The target is an oxidoreductase FAD/NAD(P)-binding domain-containing protein from Pentapetalae.

Target sequence: MKKHIGMIAGGTGITPMLQIIEAILKNPDDSTQVSLIYANVSPDDILLKQKLDVLAASHPNLKIFYTVDNPSKNWMGGTGYISKDMVVKGLPGPSDDSLILVCGPPGMMKHISGDKAKDRSQGELTGLLKELGFTEEMVYKF

Starting nanobody, numbered sequentially along the chain: QVQLVESGGGLVQVGGSLRLSCVVSGSDGWLDPQGWYRQAPGKRREMVADIFADVIKQYAGSVKGRFTISRDNAKKTSYLQMNNVKPEDTGVYYCRLLRGRDYWGQGTQVTVSS

Predicted structure:
């Protein structure tokens, strides 16, 4: 089974995700699947949205789902905090061939996966990903 | 079958430099998080540095600015460059790879002497 990278980003947490996306996509022979959920307060807060949309439109192995707390009138993405339903629909499930990357504000980290430990190690897996059956070895926090 | 072999440990004087290597076999490892951990006698194993996809690098606060993690994908090898070493850097250094589970090397001893 080919590797599938799931990503959960909030706010400026997109920065490491874009670096990884670009590293994967610059090798046209790499068929690694990448799925991103990117959460922000409002549509105007979505950093790098135009670039991300161009990358997704150009690369069938990249899928992106945006969710915002305060949608605008014309918003067509998700609304609200990242939910179990969003993760089940938008990211790979628990498996040895999938890895979930998480980077965002402290509240999102606590909700999704738990924080990194004080010594900057990965720390215990808690939150939404644990409830969905992921193990500590399937999740990598930035 | 994934295996990790560390090398490069030894005795180094305070302020000196040492480079550790970790060769990965049984996997290309490029999209698997890799890292270096260390354990001093009587202490828990602690993170030193992590690298993912050759672009994201993270360091423990105690080593930031002194240690550098890197990878050579063609050689399937990660490196930990240790500069300006201190007595508290003494310990057994383990490389780690995460692919569905943790894989650990057997460790290489680093001893910092004054």
């Amino acid at each position: 089974m080919k590797k599938h990278i799931g990503m959960i980003a909030g706010g400026t947490g997109i920065t490491p995700m874009l670096q990884i996306i670009e590293a994967i996509l610059k090798n046209p022979d790499d068929s690694t699947q990448v799925s991103l959920i990117y959460a922000n307060v409002s549509p105007d807060d979505i950093l790098l949205k135009q670039k991300l949309d161009v990358l997704a439109a150009s690369h069938p192995n990249l899928k992106i789902f945006y969710t915002v707390d305060n949608p605008s009138k014309n918003w067509m993405g998700g609304t609200g905090y990242i939910s179990k339903d969003m993760v089940v629909k938008g990211l790979p499930g628990p498996s040895d061939d999938s890895l979930i990357l998480v980077c965002g504000p402290p509240g999102m980290m606590k909700h999704i996966s738990g924080d990194k430990a004080k010594d900057r190690s990965q720390g215990e897996l808690t939150g939404l990903l644990k409830e969905l059956g992921f193990t500590e070895e399937m999740v990598y926090k930035f | 079958q994934v295996q990790l072999v560390e090398s490069g440990g030894g005795l180094v004087q305070v302020g000196g430099s040492l480079r550790l290597s970790c060769v990965v076999s049984g996997s290309d490892g490029w999209l698997d998080p890799q890292g270096w951990y260390r354990q001093a006698p009587g202490k828990r194993r602690e993170m030193v540095a992590d690298i993912f996809a050759d672009v994201i690098k993270q360091y423990a606060g105690s080593v930031k600015g002194r240690f550098t993690i890197s990878r050579d994908n063609a050689k399937k090898t990660s490196y930990l460059q240790m500069n300006n070493v201190k007595p508290e850097d003494t310990g057994v250094y383990y490389c780690r790879l995460l692919r569905g589970r943790d894989y650990w090397g057997q460790g290489t001893q680093v001893t910092v002497s004054s």

All structures and binding effects here are computed, and none has been checked by experiment.

The first mutant, L31S+D32Y in the binder's CDR1, is computed to be unfavorable. L31 rests against the target's K3, I24 and T32, while D32 forms a salt bridge with K3. Serine makes a backbone hydrogen bond to K3 and tyrosine leans against it, but the charge pairing is gone. The binder's W30 also slips off the target's A23 and I24.

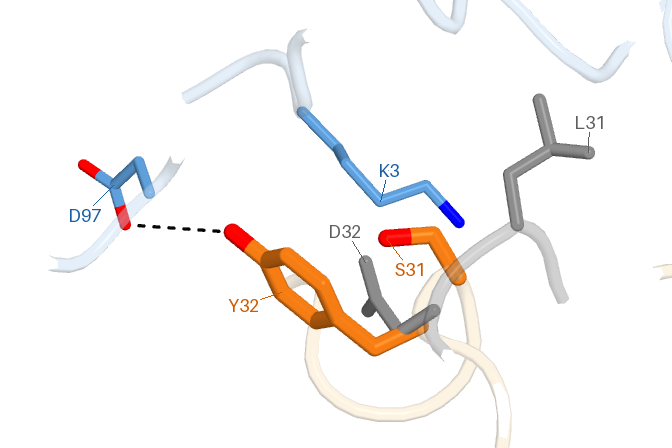
L31S+D32Y near target K3 and D97, with old side chains in gray, new ones in orange and target residues in blue. Throughout, dashed lines are the polar contacts of just the one model drawn; some don't hold up in repeat predictions, and the text doesn't count them.

W30S+L31S is also computed to be unfavorable. W30 covers A23 and I24 on a target helix and hydrogen bonds to the target's D30, whereas serine finds no lasting contact. S31 again bonds to K3 through its backbone. Shrinking both residues probably leaves this greasy patch poorly covered.

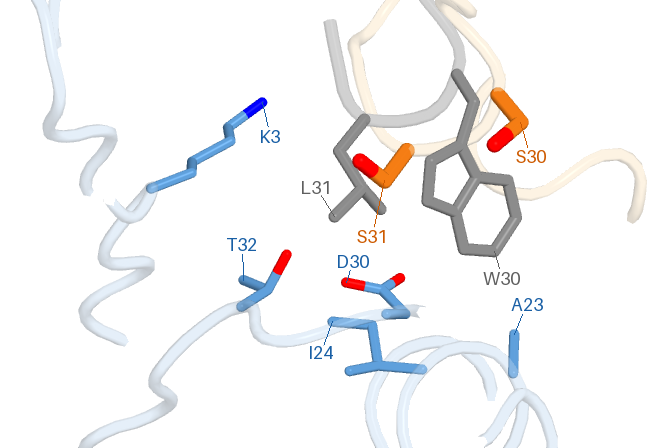
W30S+L31S beside target K3, A23, I24, D30 and T32.

In CDR2, F52W+I56L comes out as strongly unfavorable. F52 sits against the target's I20, L99 and L101, and I56 against its P16, Q19, I20 and F142. The mutant cannot be placed reliably on the target. Both replacements are hydrophobic, so size or shape may be the problem.

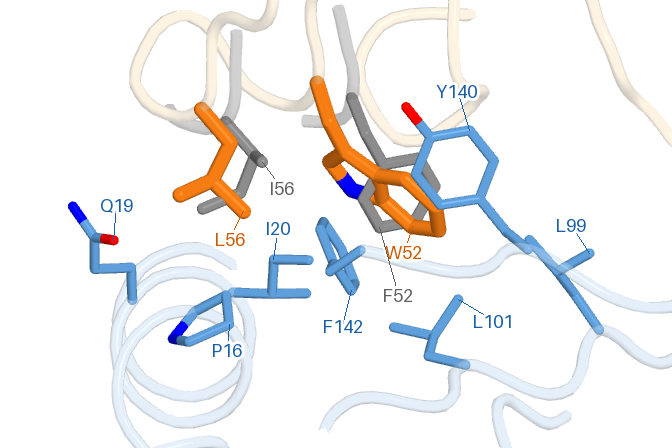
F52W+I56L among target P16, I20, L99, L101 and F142.

For V55E+G100P, the computed effect is strongly unfavorable, with no dependable binding arrangement. V55 lies against the target's Q19 and I20, and G100 in CDR3 just grazes its D96 and E137. Glutamate may bring charge too close to nonpolar surface, or proline may restrict the loop.

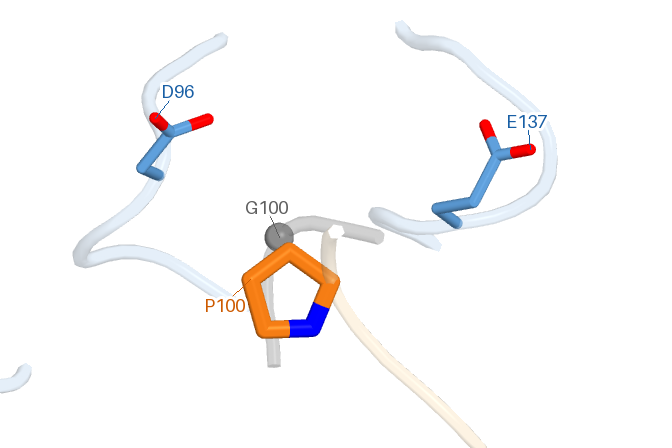
G100P overlaid near target D96 and E137.

D32E+R101Y is computed to be highly unfavorable too. Glutamate keeps the charge that pairs D32 with the target's K3 but reaches farther, and tyrosine replaces an arginine that only brushes the target's E137. With no trustworthy model of the complex, the contacts cannot explain the drop.

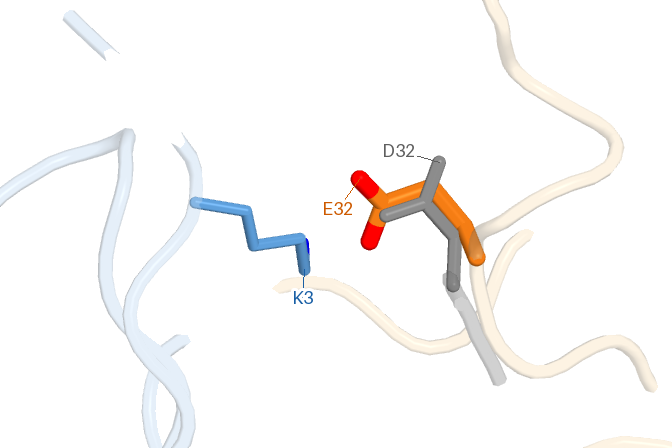
D32E overlaid beside target K3.

Predictions for P33D+D50N are strongly unfavorable and leave the binder's position uncertain. P33 lies on the target's strand residues L99 and Y140, while D50 sits at the edge of Y140. Aspartate at 33 would put charge against hydrophobic surface, though losing the charge at 50 could also matter.

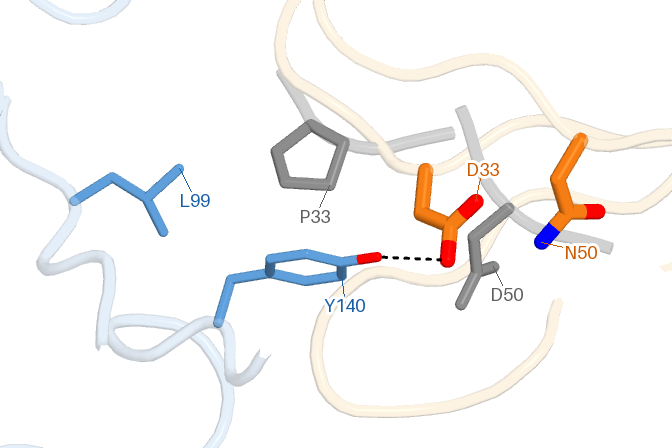
P33D+D50N next to target L99 and Y140.

P33I+Y59F is computed to be unfavorable. Isoleucine keeps proline's contacts with the target's L99 and Y140, but the backbone hydrogen bond from binder residue 59 to the target's R120 fades, and the framework's M47 leaves R120 too. Phenylalanine has the same backbone atoms as tyrosine, so this suggests a shift in how the binder sits.

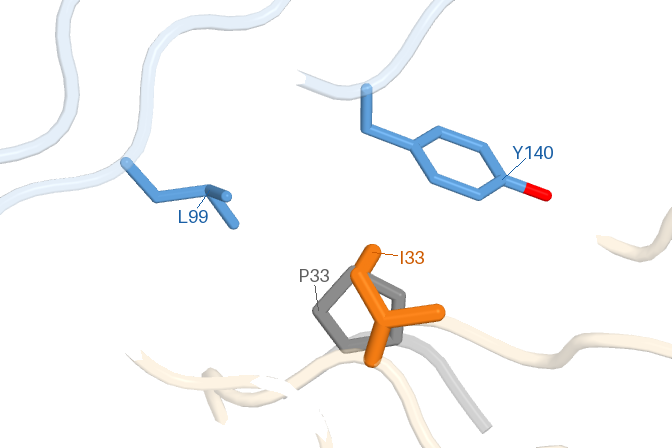
P33I against target L99 and Y140.

With F52E+R99N, the prediction is strongly unfavorable and no convincing complex emerges. Removing the binder's R99 should ease repulsion from the target's K3. However, glutamate at 52 would face the target's I20, L99 and L101, a plausibly costly place to bury a charge.

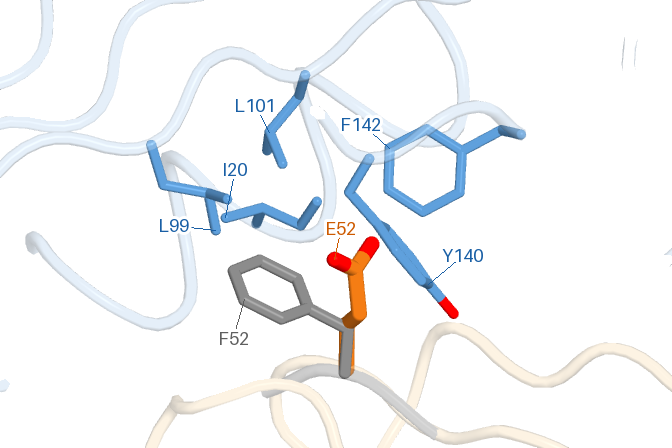
F52E overlaid among target I20, L99, L101, Y140 and F142.

L31F+R101L is likewise computed to be very unfavorable, without a reliable placement. Phenylalanine may crowd the space leucine fills beside the target's K3, I24 and T32. This is also another replacement of the binder's R101, which may matter more than its faint contact with the target's E137 suggests.

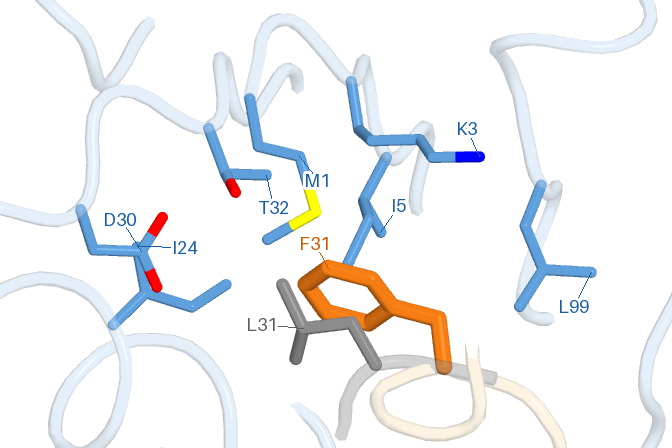
L31F beside target K3, I5, I24 and T32.

The model rates D32Q+Y59Q as unfavorable. Neutral Q32 only skims the target's K3 where aspartate made a salt bridge, and Q59 loses the backbone bond to the target's R120. The binder's W30 and V55 also give up helix contacts, so the loosening spreads beyond the mutated sites.

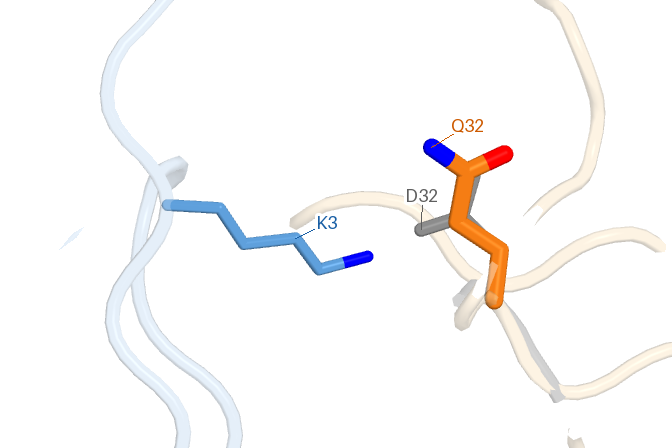
D32Q near target K3.

F52I+I56V is computed to be favorable and becomes the best design so far. I52 keeps the target's I20 and trades its L99 and L101 for Y140 and F142, while V56 retains the contacts of isoleucine. The binder's D50 now hydrogen bonds to Y140, and its V55 reaches the target's A23, although M47 leaves R120. The smaller, branched pair may let CDR2 settle more snugly. The D50 bond alone is an unlikely explanation, since it also appears in L31S+D32Y and P33I+Y59F.

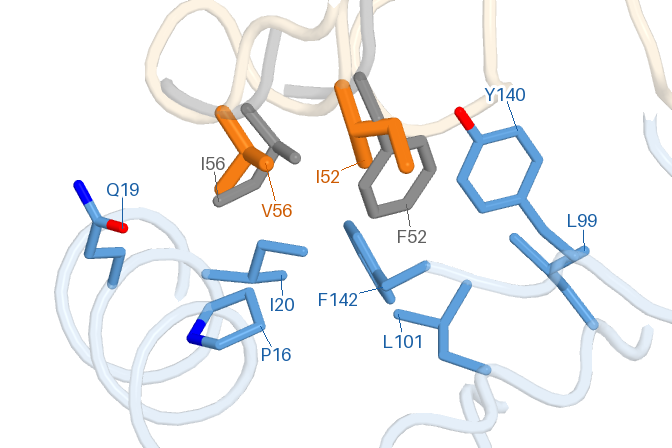
F52I+I56V among target P16, Q19, I20, Y140 and F142.

On this new background, W30V+V56Y is computed to be unfavorable. V30 keeps none of tryptophan's steady contacts with the target's A23, I24 and D30. Y56 still meets the target's P16 and F142 but loses Q19 and I20, and the binder's A53 leaves I20 as well. Valine seems too short at one site and tyrosine too bulky at the other.

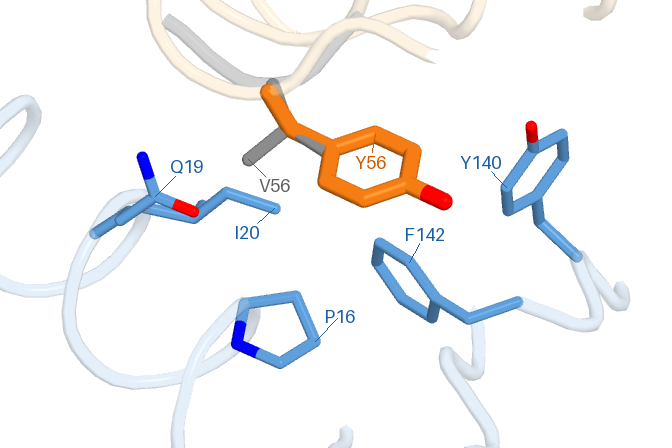
V56Y beside target P16, Q19, I20 and F142.

L31S+Q58W has a strongly unfavorable computed effect, and its placement is unresolved. Serine removes leucine's bulk near the target's I24. Tryptophan replaces a glutamine that hydrogen bonds to the target's K116 and Y140 and touches F142, and the large ring may not fit that partly polar site.

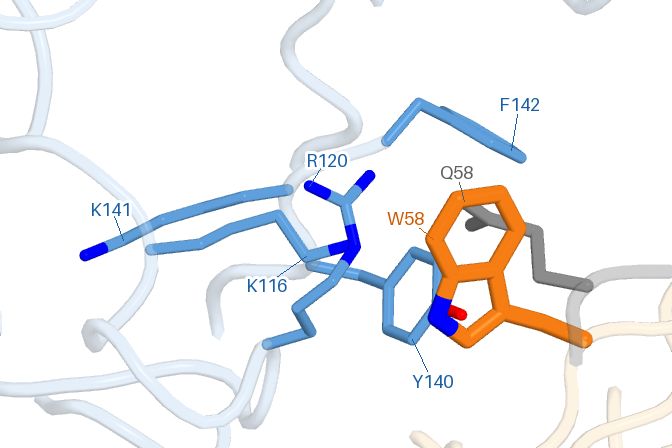
Q58W near target K116, R120, Y140 and F142.

For P33R+R99L, the result is computed to be strongly unfavorable. The binder adopts a different pose, with R33 bonding to the target's A23 backbone and pairing with its D30 instead of covering L99 and Y140. Leucine at binder position 99 makes no lasting contact, whereas arginine, despite the nearby K3, forms a salt bridge with the target's D97 in the best design so far.

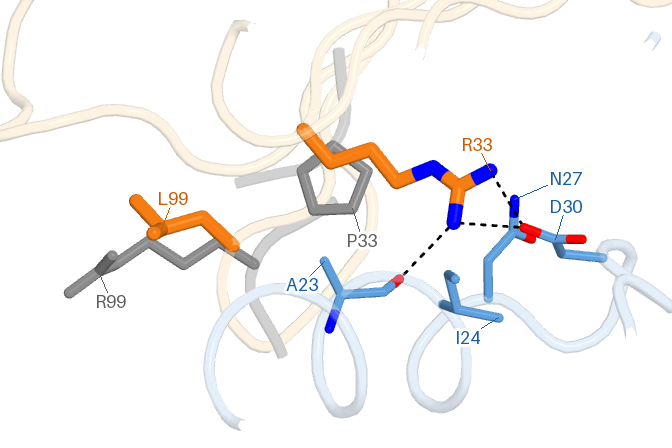
P33R+R99L overlaid near target A23, I24, N27 and D30.

D50Q+D102S also proves strongly unfavorable in the calculations, again with an altered pose. Q50 hydrogen bonds to the target's N27 and D30 instead of Y140. S102 removes a negative charge near the target's E137 but holds on to nothing. The new bonds apparently do not make up for the original arrangement.

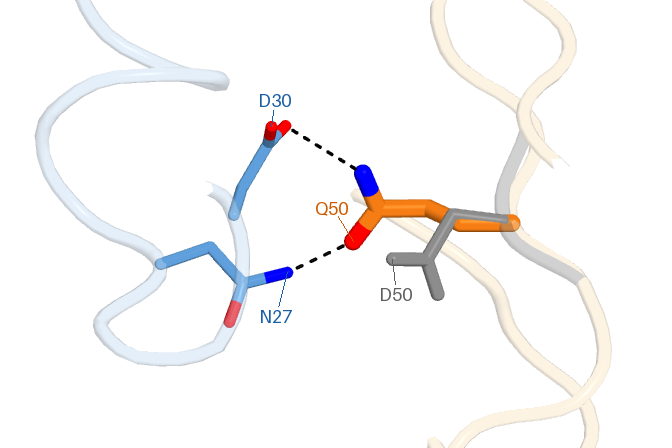
D50Q overlaid near target N27 and D30.

P33T+R101I is computed to be very unfavorable, yielding no credible complex. Threonine brings a hydroxyl to the target's L99 and Y140 and gives up proline's rigidity. The binder also loses R101, near the target's E137, so either mutation could be responsible.

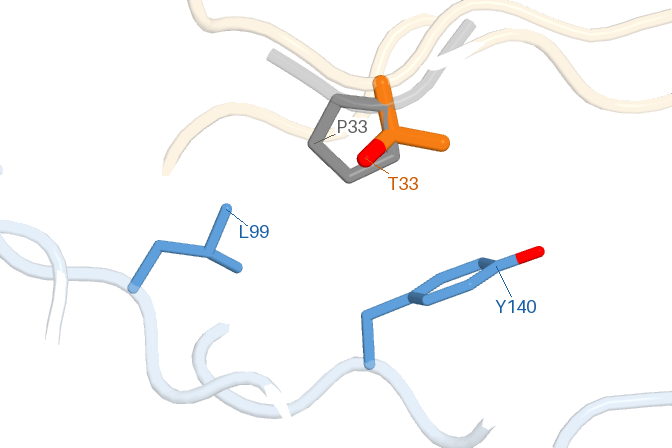
P33T overlaid against target L99 and Y140.

The computed effect of L31S+D102A is favorable, making it the best design so far. S31 hydrogen bonds to the target's K3 and still touches I24. Where D102 faced the like charge of the target's E137, alanine rests against that residue and bonds to it through the backbone. The binder also gains a salt bridge from D28 to K3, contact from L98 to Y140, and a backbone bond from G100 to the target's S98. Relief of repulsion is a plausible contributor, especially as L31S fares poorly with other partners, but neither mutation is tested alone.

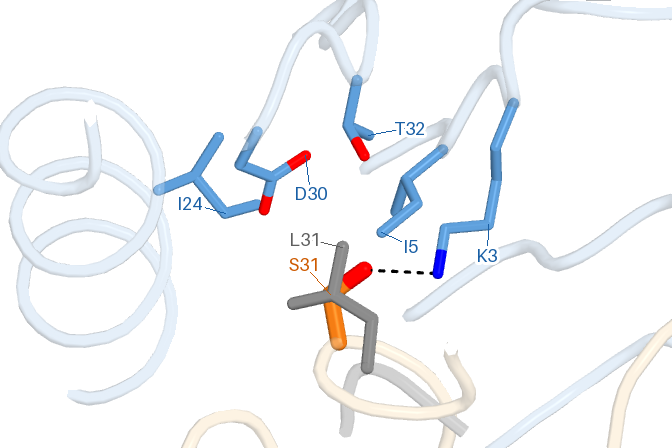
L31S beside target K3, I24, D30 and T32.

Built on that design, S31D+R99I is computed to be unfavorable. D31 pairs with the target's K3 and hydrogen bonds to T32, but it sits near the target's negative D30, and the binder's D28 loses its own bridge to K3. I99 only grazes the target's D96 and D97, where arginine lay against K3 and D97. The added salt bridge seems merely to displace an existing one.

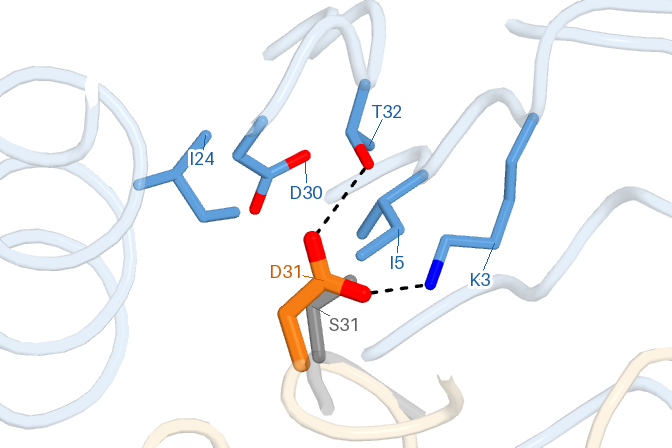
S31D beside target K3, I24, D30 and T32.

The best design overall combines F52I+I56V with L31S+D102A. It is computed to be far more favorable than the start, with a confidently modeled interface.

Final sequence: QVQLVESGGGLVQVGGSLRLSCVVSGSDGWSDPQGWYRQAPGKRREMVADIIADVVKQYAGSVKGRFTISRDNAKKTSYLQMNNVKPEDTGVYYCRLLRGRAYWGQGTQVTVSS

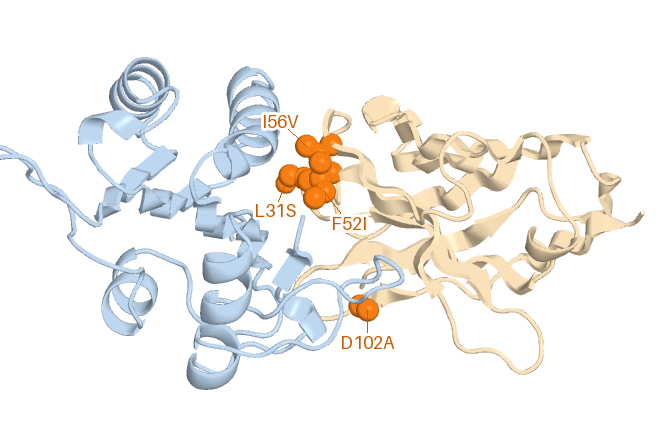
The final complex, with the target in pale blue, the binder in pale orange and the mutated side chains as orange spheres.

The predictions favor a binder that covers this target's hydrophobic helix and strand surface with closely fitting side chains. That means a large aromatic at binder position 30 over the target's A23 and I24, proline at 33 over L99 and Y140, and compact branched residues at 52, 55 and 56 around I20 and F142. Around that core, the target's K3 is best met by the binder's D28, D32 and a neutral S31, Y140 by D50, and E137 by a small, uncharged A102. The models also favor keeping the binder's Q58, Y59, R99 and R101, though the contacts say little about why R101 would matter.

Because the mutations come in pairs, these preferences are inferences. The predictions argue against charge at 33, 52 or 55, large rings at 31, 56 or 58, an acid facing the target's E137, and new polar bonds gained at the expense of the existing fit.